The target is a hemerythrin-like domain-containing protein from unclassified Betaproteobacteria.

Target sequence: MAEFFWTDDLCTGSPLIDEDHRRLIAYVNALFEAMETAGPSDAMREAMSDLVQYTREHFGREEAEMERVRYVASLAHKSEHTNLMRQIVALKEMLESGGKINVPAVEAFLSEWLREHIVRSDSKLAAALERGARAV

Starting nanobody, numbered sequentially along the chain: EVQLVESGGGLVQAGGSLRLSCAASGFTISGGLAYWYRQAPGKEREWVAAILTPELTFYADSVKGRFTISRDNSKNTVYLQMNSLKPEDTAVYYCNVFTRLDDGTTADYWGQGTQVTVSS

Predicted starting complex, target first:
């Protein structure tokens, strides 16, 4: 059973971002479980819809915080969110089209999707949010 | 200059095969989503196939088992292999790529289309 683990090296130091990332990982793992145990099913489609909805909410929270602190790399970060959101919505549409699912390939895609956002992009944002919090 | 150019269309007998190519220039397809759509005369454009990774491909029910989408990142090109063609496959075929650009923005590019005509 595939699982994406929270490890301490994923911690950005922002409580807001780190809590959202823990929940995002939980949604991804719920989808992994649904695909492996139920296959193409209403349970899998529900888990996928939940992941998409939570991703939208998480990116919305980050973007609101970027505006609050006038984050200098806001455009690039929003562009990353747009790309990642399009990828997860496309996956949802493809899974809902029916047919055979390459479960290991979906799991690999989602694992890299998570790493791209969590590991590559949010440390600078987390630092900016901590500076903004202190200015209050 | 950014371009997305389809090629490989033409006239073919029913049961025949064609391979469509969609070559990108001015941007890189390797991190993007790629799609094939088609539009028959008088009909709405419809989705045909999608590729997220080399191992993660999806197809409309009408083409499953006959069409294969693929991507060659080294050639910056998306392909559609079409086998067992039917007159109902007659349409203009469009390539669509959604990708992240070098400046960090995203873009949704469409080719101008290539005609596929299947005669009975």
């Amino acid at each position: 059973m595939a699982e994406f683990f929270w490890t301490d090296d994923l911690c950005t130091g922002s409580p807001l971002i780190d809590e959202d990332h823990r929940r995002l990982i939980a949604y991804v793992n719920a989808l992994f479980e649904a695909m492996e145990t139920a296959g193409p099913s209403d349970a899998m489609r529900e888990a996928m819809s939940d992941l998409v909805q939570y991703t939208r909410e998480h990116f919305g929270r980050e973007e609101a915080e970027m505006e609050r602190v006038r984050y200098v790399a806001s455009l690039a970060h929003k562009s990353e969110h747009t790309n990642l959101m399009r990828q997860i919505v496309a996956l949802k549409e493809m899974l809902e089209s029916g047919g055979k699912i390459n479960v290991p390939a979906v799991e690999a895609f989602l694992s890299e999707w998570l790493r791209e956002h969590i590991v590559r992009s949010d440390s600078k944002l987390a630092a900016a949010l901590e500076r903004g919090a202190r200015a209050v | 200059e950014v371009q997305l150019v389809e090629s490989g269309g033409g006239l073919v007998q029913a049961g025949g095969s064609l391979r469509l190519s969609c070559a990108a220039s001015g941007f890189t397809i390797s991190g993007g989503l790629a799609y094939w759509y088609r539009q028959a005369p008088g009909k709405e454009r419809e989705w045909v196939a999608a590729i997220l990774t080399p191992e993660l491909t999806f197809y409309a029910d009408s083409v499953k088992g006959r069409f294969t989408i693929s991507r060659d990142n080294s050639k910056n090109t998306v392909y559609l292999q079409m086998n067992s063609l039917k007159p109902e496959d007659t349409a203009v075929y469009y390539c669509n790529v959604f990708t992240r650009l070098d400046d960090g923005t995203t873009a949704d590019y469409w080719g101008q289309g290539t005609q596929v005509t299947v005669s009975s």

Every structure and binding outcome here comes from computation rather than experiment.

## Candidate 1: F58L and F98H

Changing the binder's F58 in CDR2 and F98 in CDR3 together is expected to hurt badly. In the starting design, our baseline, F58 rests on the target's M94 and L95, and F98 lies against its R86. Both phenyl rings go at once and no reliable binding mode emerges, so we cannot divide the blame.

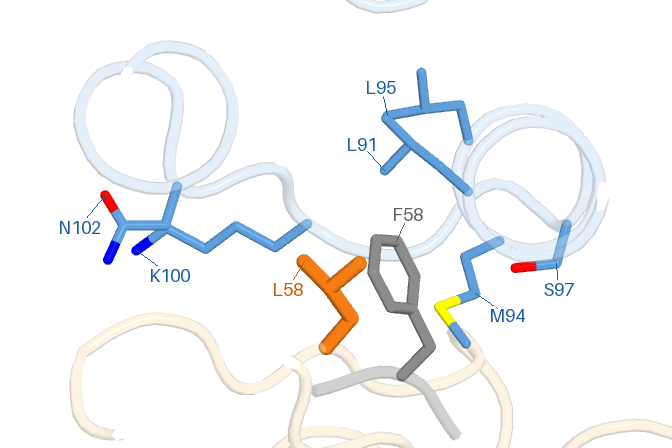
F58L near target M94, L95 and S97, with the old side chain gray, the new one orange and target residues blue. Each close-up shows one of several predicted models, with close polar atoms joined by dashes; a bond that most other predictions lack is treated as absent in the text.

## Candidate 2: E55G and R100E

This pair is predicted to destabilize the complex severely. The binder's R100 forms a salt bridge with target E80, and a glutamate would put like charges together. Binder E55 hydrogen-bonds to target N102 through backbone, and glycine could loosen that part of CDR2. Either might explain why the nanobody can no longer be placed convincingly.

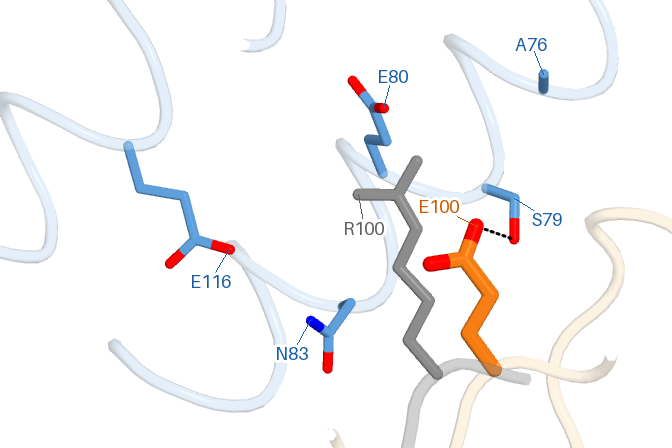
R100E with target S79, E80, N83 and E116.

## Candidate 3: R100K and T106V

These CDR3 changes are expected to help. The binder's K100 keeps the salt bridge to target E80 and adds another to E116. V106 occupies threonine's place against target S79, T82 and N83, though the backbone hydrogen bond to S79 goes, and binder A50 draws away from target M94. The added charge pairing may outweigh those losses, but neither change is tested alone. Both enter the baseline.

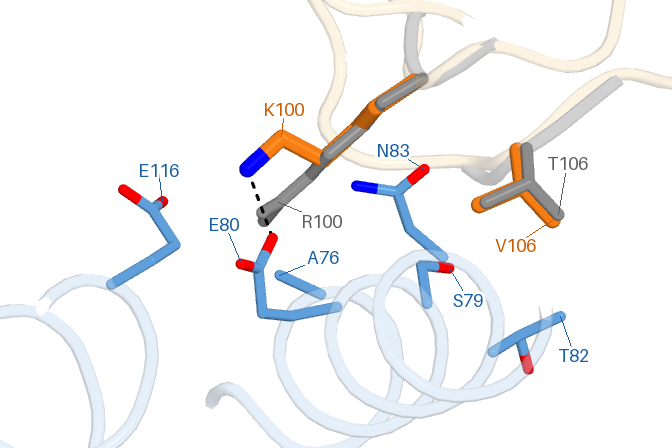
T106V and R100K with target S79, E80, T82, N83 and E116.

## Candidate 4: L56H

Histidine at this CDR2 position is predicted to destabilize the complex sharply. The baseline's L56 sits against the target's A105, V106 and F109, an entirely nonpolar patch. An imidazole would find no hydrogen-bonding partner among those side chains, which may be why no dependable arrangement is found.

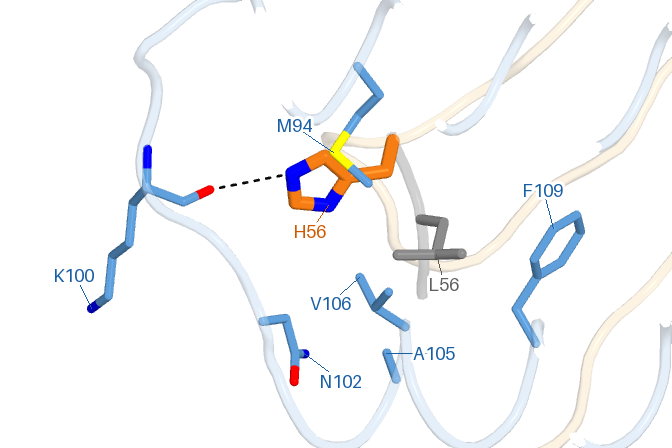
L56H with target A105, V106 and F109.

## Candidate 5: F98H

On its own, F98H is expected to hurt a great deal. The binder's F98 lies across target N83 and R86, where its ring can cover the arginine's long side chain. With the smaller, more polar histidine, the docking becomes uncertain. This change could also account for candidate 1, leaving F58L unjudged.

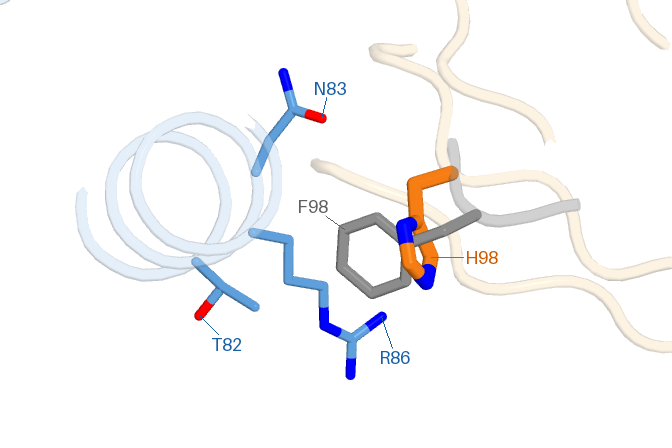
F98H with target T82, N83 and R86.

## Candidate 6: P54D and K100R

Combining P54D in CDR2 with a return to arginine is expected to hurt. Binder position 54 has no consistent target contact as either residue. R100 only grazes target E80, whereas lysine pairs with both E80 and E116. The lost salt bridges are the visible explanation, although removing the proline may also alter the loop. K100 stays.

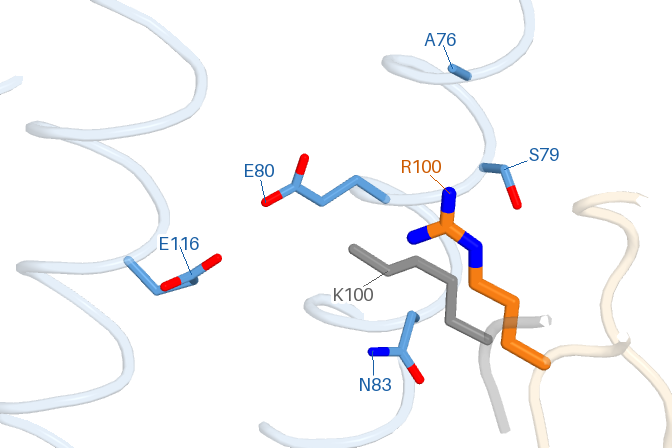
K100R with target E80, N83 and E116.

## Candidate 7: F58V

A valine at binder position 58 is predicted to destabilize the complex. It still meets target M94, as the phenylalanine does, and binder L56 now touches that methionine too. The contacts alone therefore do not explain the decline. My reading is that valine covers less of M94 than an aromatic ring can.

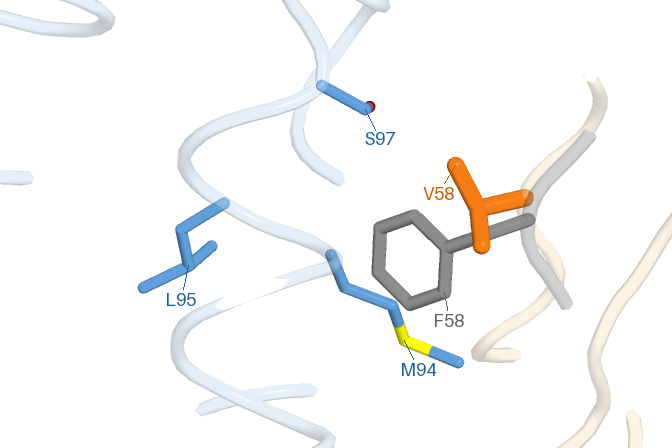
F58V with target M94, L95 and S97.

## Candidate 8: L52K and K100R

Together, L52K in CDR2 and K100R are expected to do serious harm. The binder's L52 nestles against target L91, M94 and F109, a costly place to bury a charge, while K100R disturbs the residue paired with target E80 and E116. No credible complex results. I suspect L52K more, since arginine at 100 still allows docking in candidate 6.

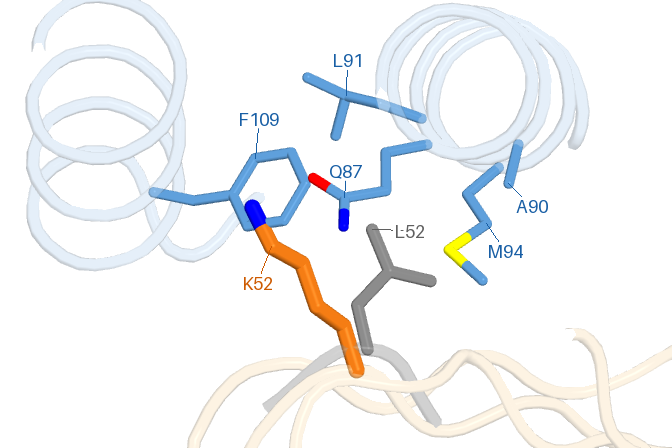
L52K, laid onto the earlier design's pose, with target L91, M94 and F109.

## Candidate 9: F98M and G104N

The complex is predicted to be strongly destabilized by these CDR3 changes. Methionine remains hydrophobic but lacks the flat face that binder F98 offers target N83 and R86. Binder G104 makes a backbone hydrogen bond to target S79, and a side chain there might crowd the approach. With no trustworthy structure, both explanations remain open.

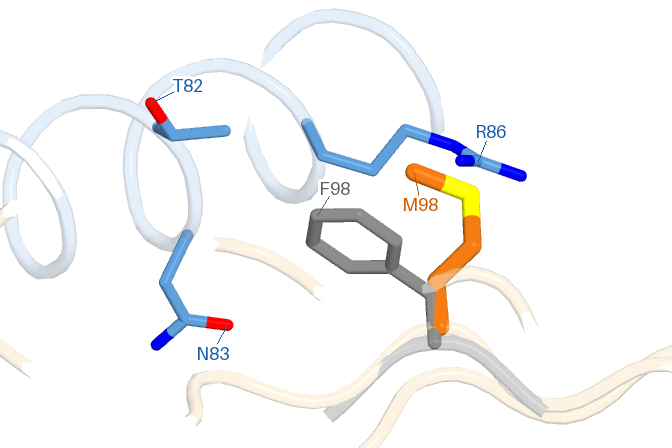
F98M, laid onto the earlier design's pose, with target T82, N83 and R86.

## Candidate 10: L56T

Threonine in place of the binder's L56 is expected to hurt severely. It is shorter than leucine and brings a hydroxyl toward target A105, V106 and F109, and the nanobody finds no well-defined position. Taken with histidine, this suggests the patch needs a well-fitting nonpolar partner.

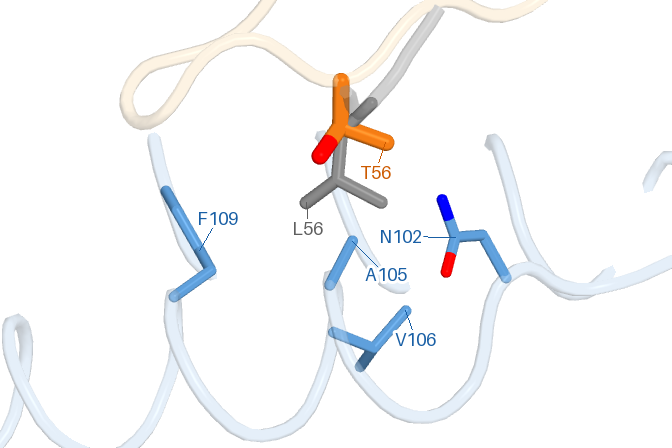
L56T, laid onto the earlier design's pose, with target A105, V106 and F109.

## Candidate 11: L56W and F98T

This combination is predicted to destabilize the complex greatly. Tryptophan may be too bulky for leucine's place beside target A105, V106 and F109, and threonine offers target N83 and R86 much less surface than phenylalanine. The modelled complex is too uncertain to tell these effects apart.

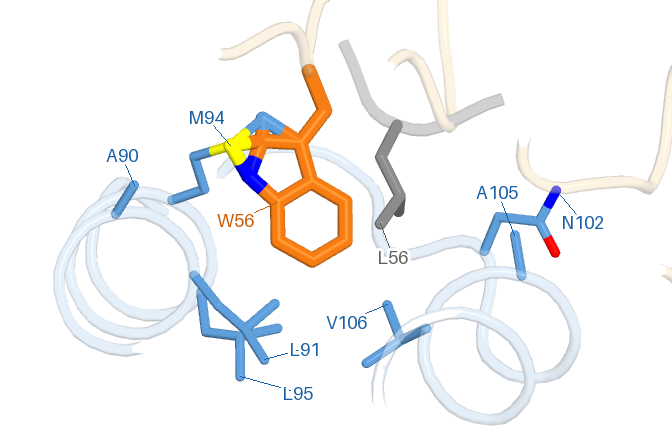
L56W with target L91, M94, A105 and V106.

## Candidate 12: L52M and N96M

Methionines at binder positions 52 in CDR2 and 96 in CDR3 are expected to help substantially. M52 keeps target L91 and F109 and exchanges M94 for A90. The binder's framework W47 takes up contact with target M94, while its CDR1 residue L33 leaves target R86. M96, like the asparagine before it, only brushes R86.

A flexible nonpolar chain at 52 may settle better against the target's helices, but M96 could contribute by supporting the loop. Both are carried forward.

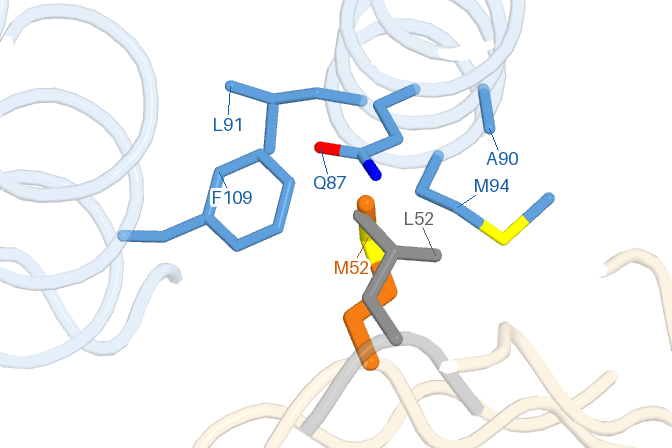
L52M with target A90, L91, M94 and F109.

## Candidate 13: L56Y and F98D

A large destabilization is predicted for this pair. Tyrosine brings bulk and a hydroxyl to the nonpolar patch at target A105, V106 and F109. Aspartate could in principle pair with target R86, but it gives up the ring that covers N83 and R86. No convincing binding mode appears, and neither change can be singled out.

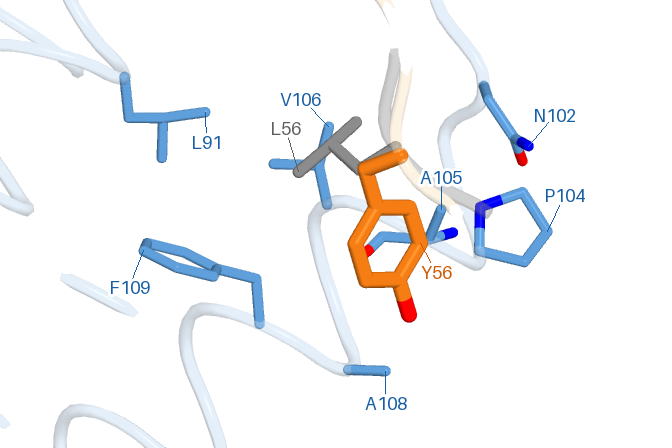
L56Y, laid onto the earlier design's pose, with target A105, V106 and F109.

## Candidate 14: L56P and F98Y

These two changes are expected to hurt heavily. Proline constrains the CDR2 backbone and shortens the reach toward target A105, V106 and F109. Tyrosine merely adds a hydroxyl to the ring beside target N83 and R86. The placement is unreliable, but with proline present, that says little about tyrosine itself.

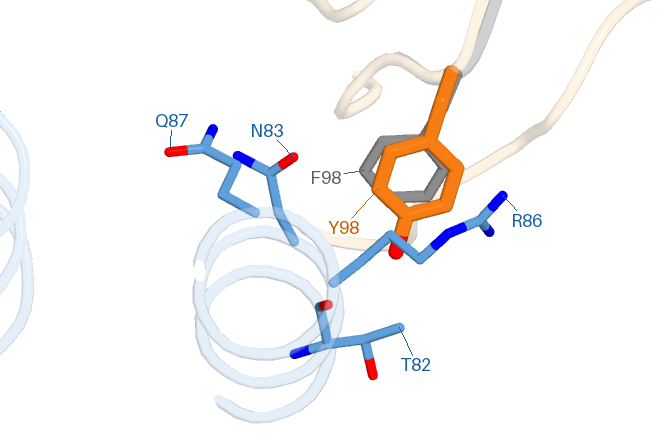
F98Y, laid onto the earlier design's pose, with target N83, R86 and Q87.

## Candidate 15: A50P and F98V

A50P in CDR2, combined with F98V, is predicted to destabilize the complex markedly. Binder position 50 loses its faint touch on target M94, and V98 keeps target R86 but misses N83. Binder G104 and V106 both let go of target S79, and target Q87 passes from binder L33 to M52. CDR3 seems to lose its seating, whether through the smaller side chain or a distortion from proline.

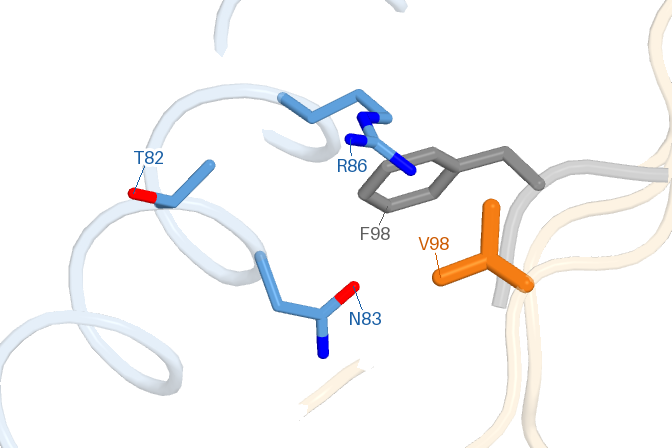
F98V with target T82, N83 and R86.

## Candidate 16: F58W

Tryptophan at binder position 58 is predicted to stabilize the complex. Where phenylalanine meets target M94 and L95, the indole spreads over A90, E93, M94 and S97. That broader cover probably explains the gain and fits the decline with valine.

The neighbors adjust too. Binder L33 shifts from target Q87 to R86 and A90, W47 leaves target M94, and E55 trades its hydrogen bond to target N102 for contact with A105. W58 joins the baseline.

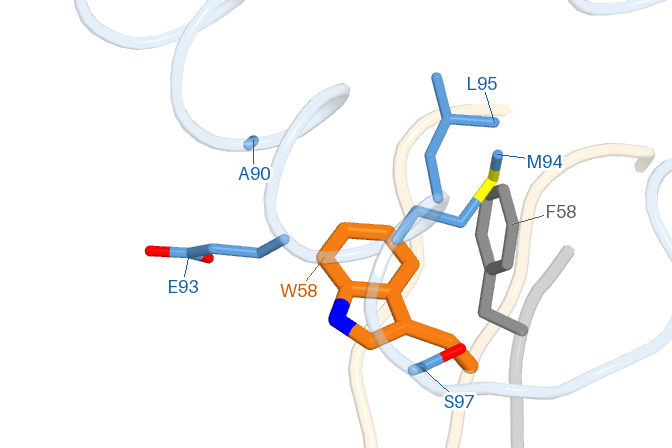
F58W with target A90, E93, M94, L95 and S97.

## Candidate 17: L56P

Introduced alone, L56P is expected to hurt badly. The binder's L56 now touches target M94 as well as A105, V106 and F109. Proline probably cannot fill that space and may bend the loop, and no clear docking survives. It could equally explain candidate 14 without any harm from F98Y.

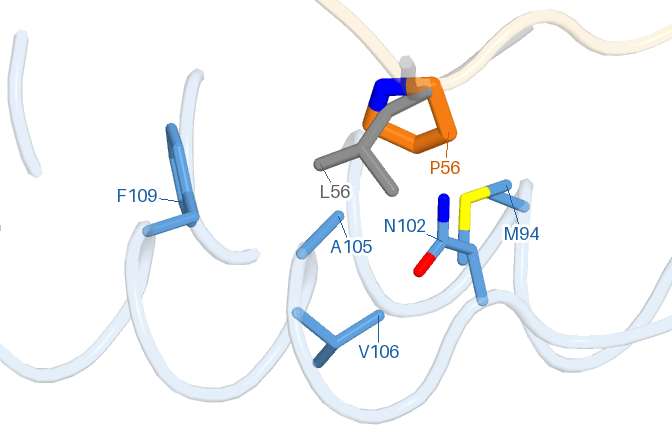
L56P, laid onto the earlier design's pose, with target M94, A105, V106 and F109.

## The resulting design

Candidate 16 is the best overall, carrying L52M, F58W, N96M, R100K and T106V. Its interface is modelled with confidence, and it is predicted to form a much more stable complex than the starting nanobody.

Final sequence: EVQLVESGGGLVQAGGSLRLSCAASGFTISGGLAYWYRQAPGKEREWVAAIMTPELTWYADSVKGRFTISRDNSKNTVYLQMNSLKPEDTAVYYCMVFTKLDDGTVADYWGQGTQVTVSS

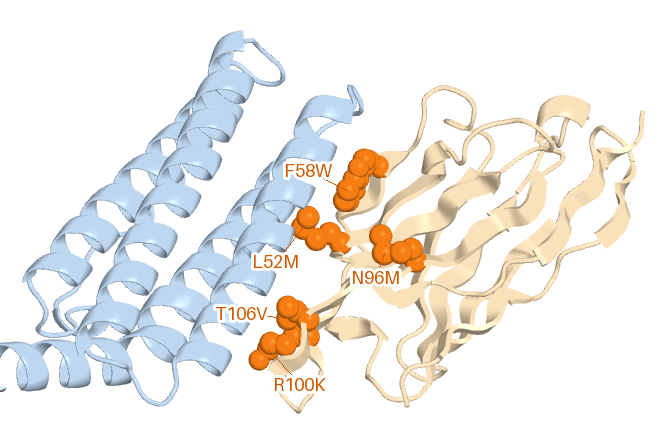
The whole final complex, with the target pale blue, the binder pale orange and side chains that differ from the start as orange spheres.

## What this target wants

The predictions favor nonpolar CDR2 side chains over the target's helical A90, L91, M94, A105, V106 and F109. Binder position 52 does well with methionine, seen only alongside M96. Position 56 favors leucine, with histidine, threonine and proline each predicted to hurt on their own. Position 58 favors a large aromatic, with tryptophan ahead of phenylalanine and valine behind.

In CDR3, the predictions favor phenylalanine at 98 against target N83 and R86. Every candidate replacing it fares much worse, though only histidine is tested alone. Position 100 favors a positive charge facing target E80, apparently lysine. Its bridge to E116 is absent from the final model, so E80 looks the steadier partner.

The final model also has the binder's G104 and V106 against target S79, its D108 in a salt bridge with target R86, and its framework K64 hydrogen-bonded to the backbone of target S97. None of these is tested in isolation.

The clearest things to avoid are polar residues or proline at binder position 56, a small side chain at 58, and histidine at 98. Charge at 52, an acid at 100 and bulky rings at 56 also look unfavorable, although that evidence comes only from paired changes.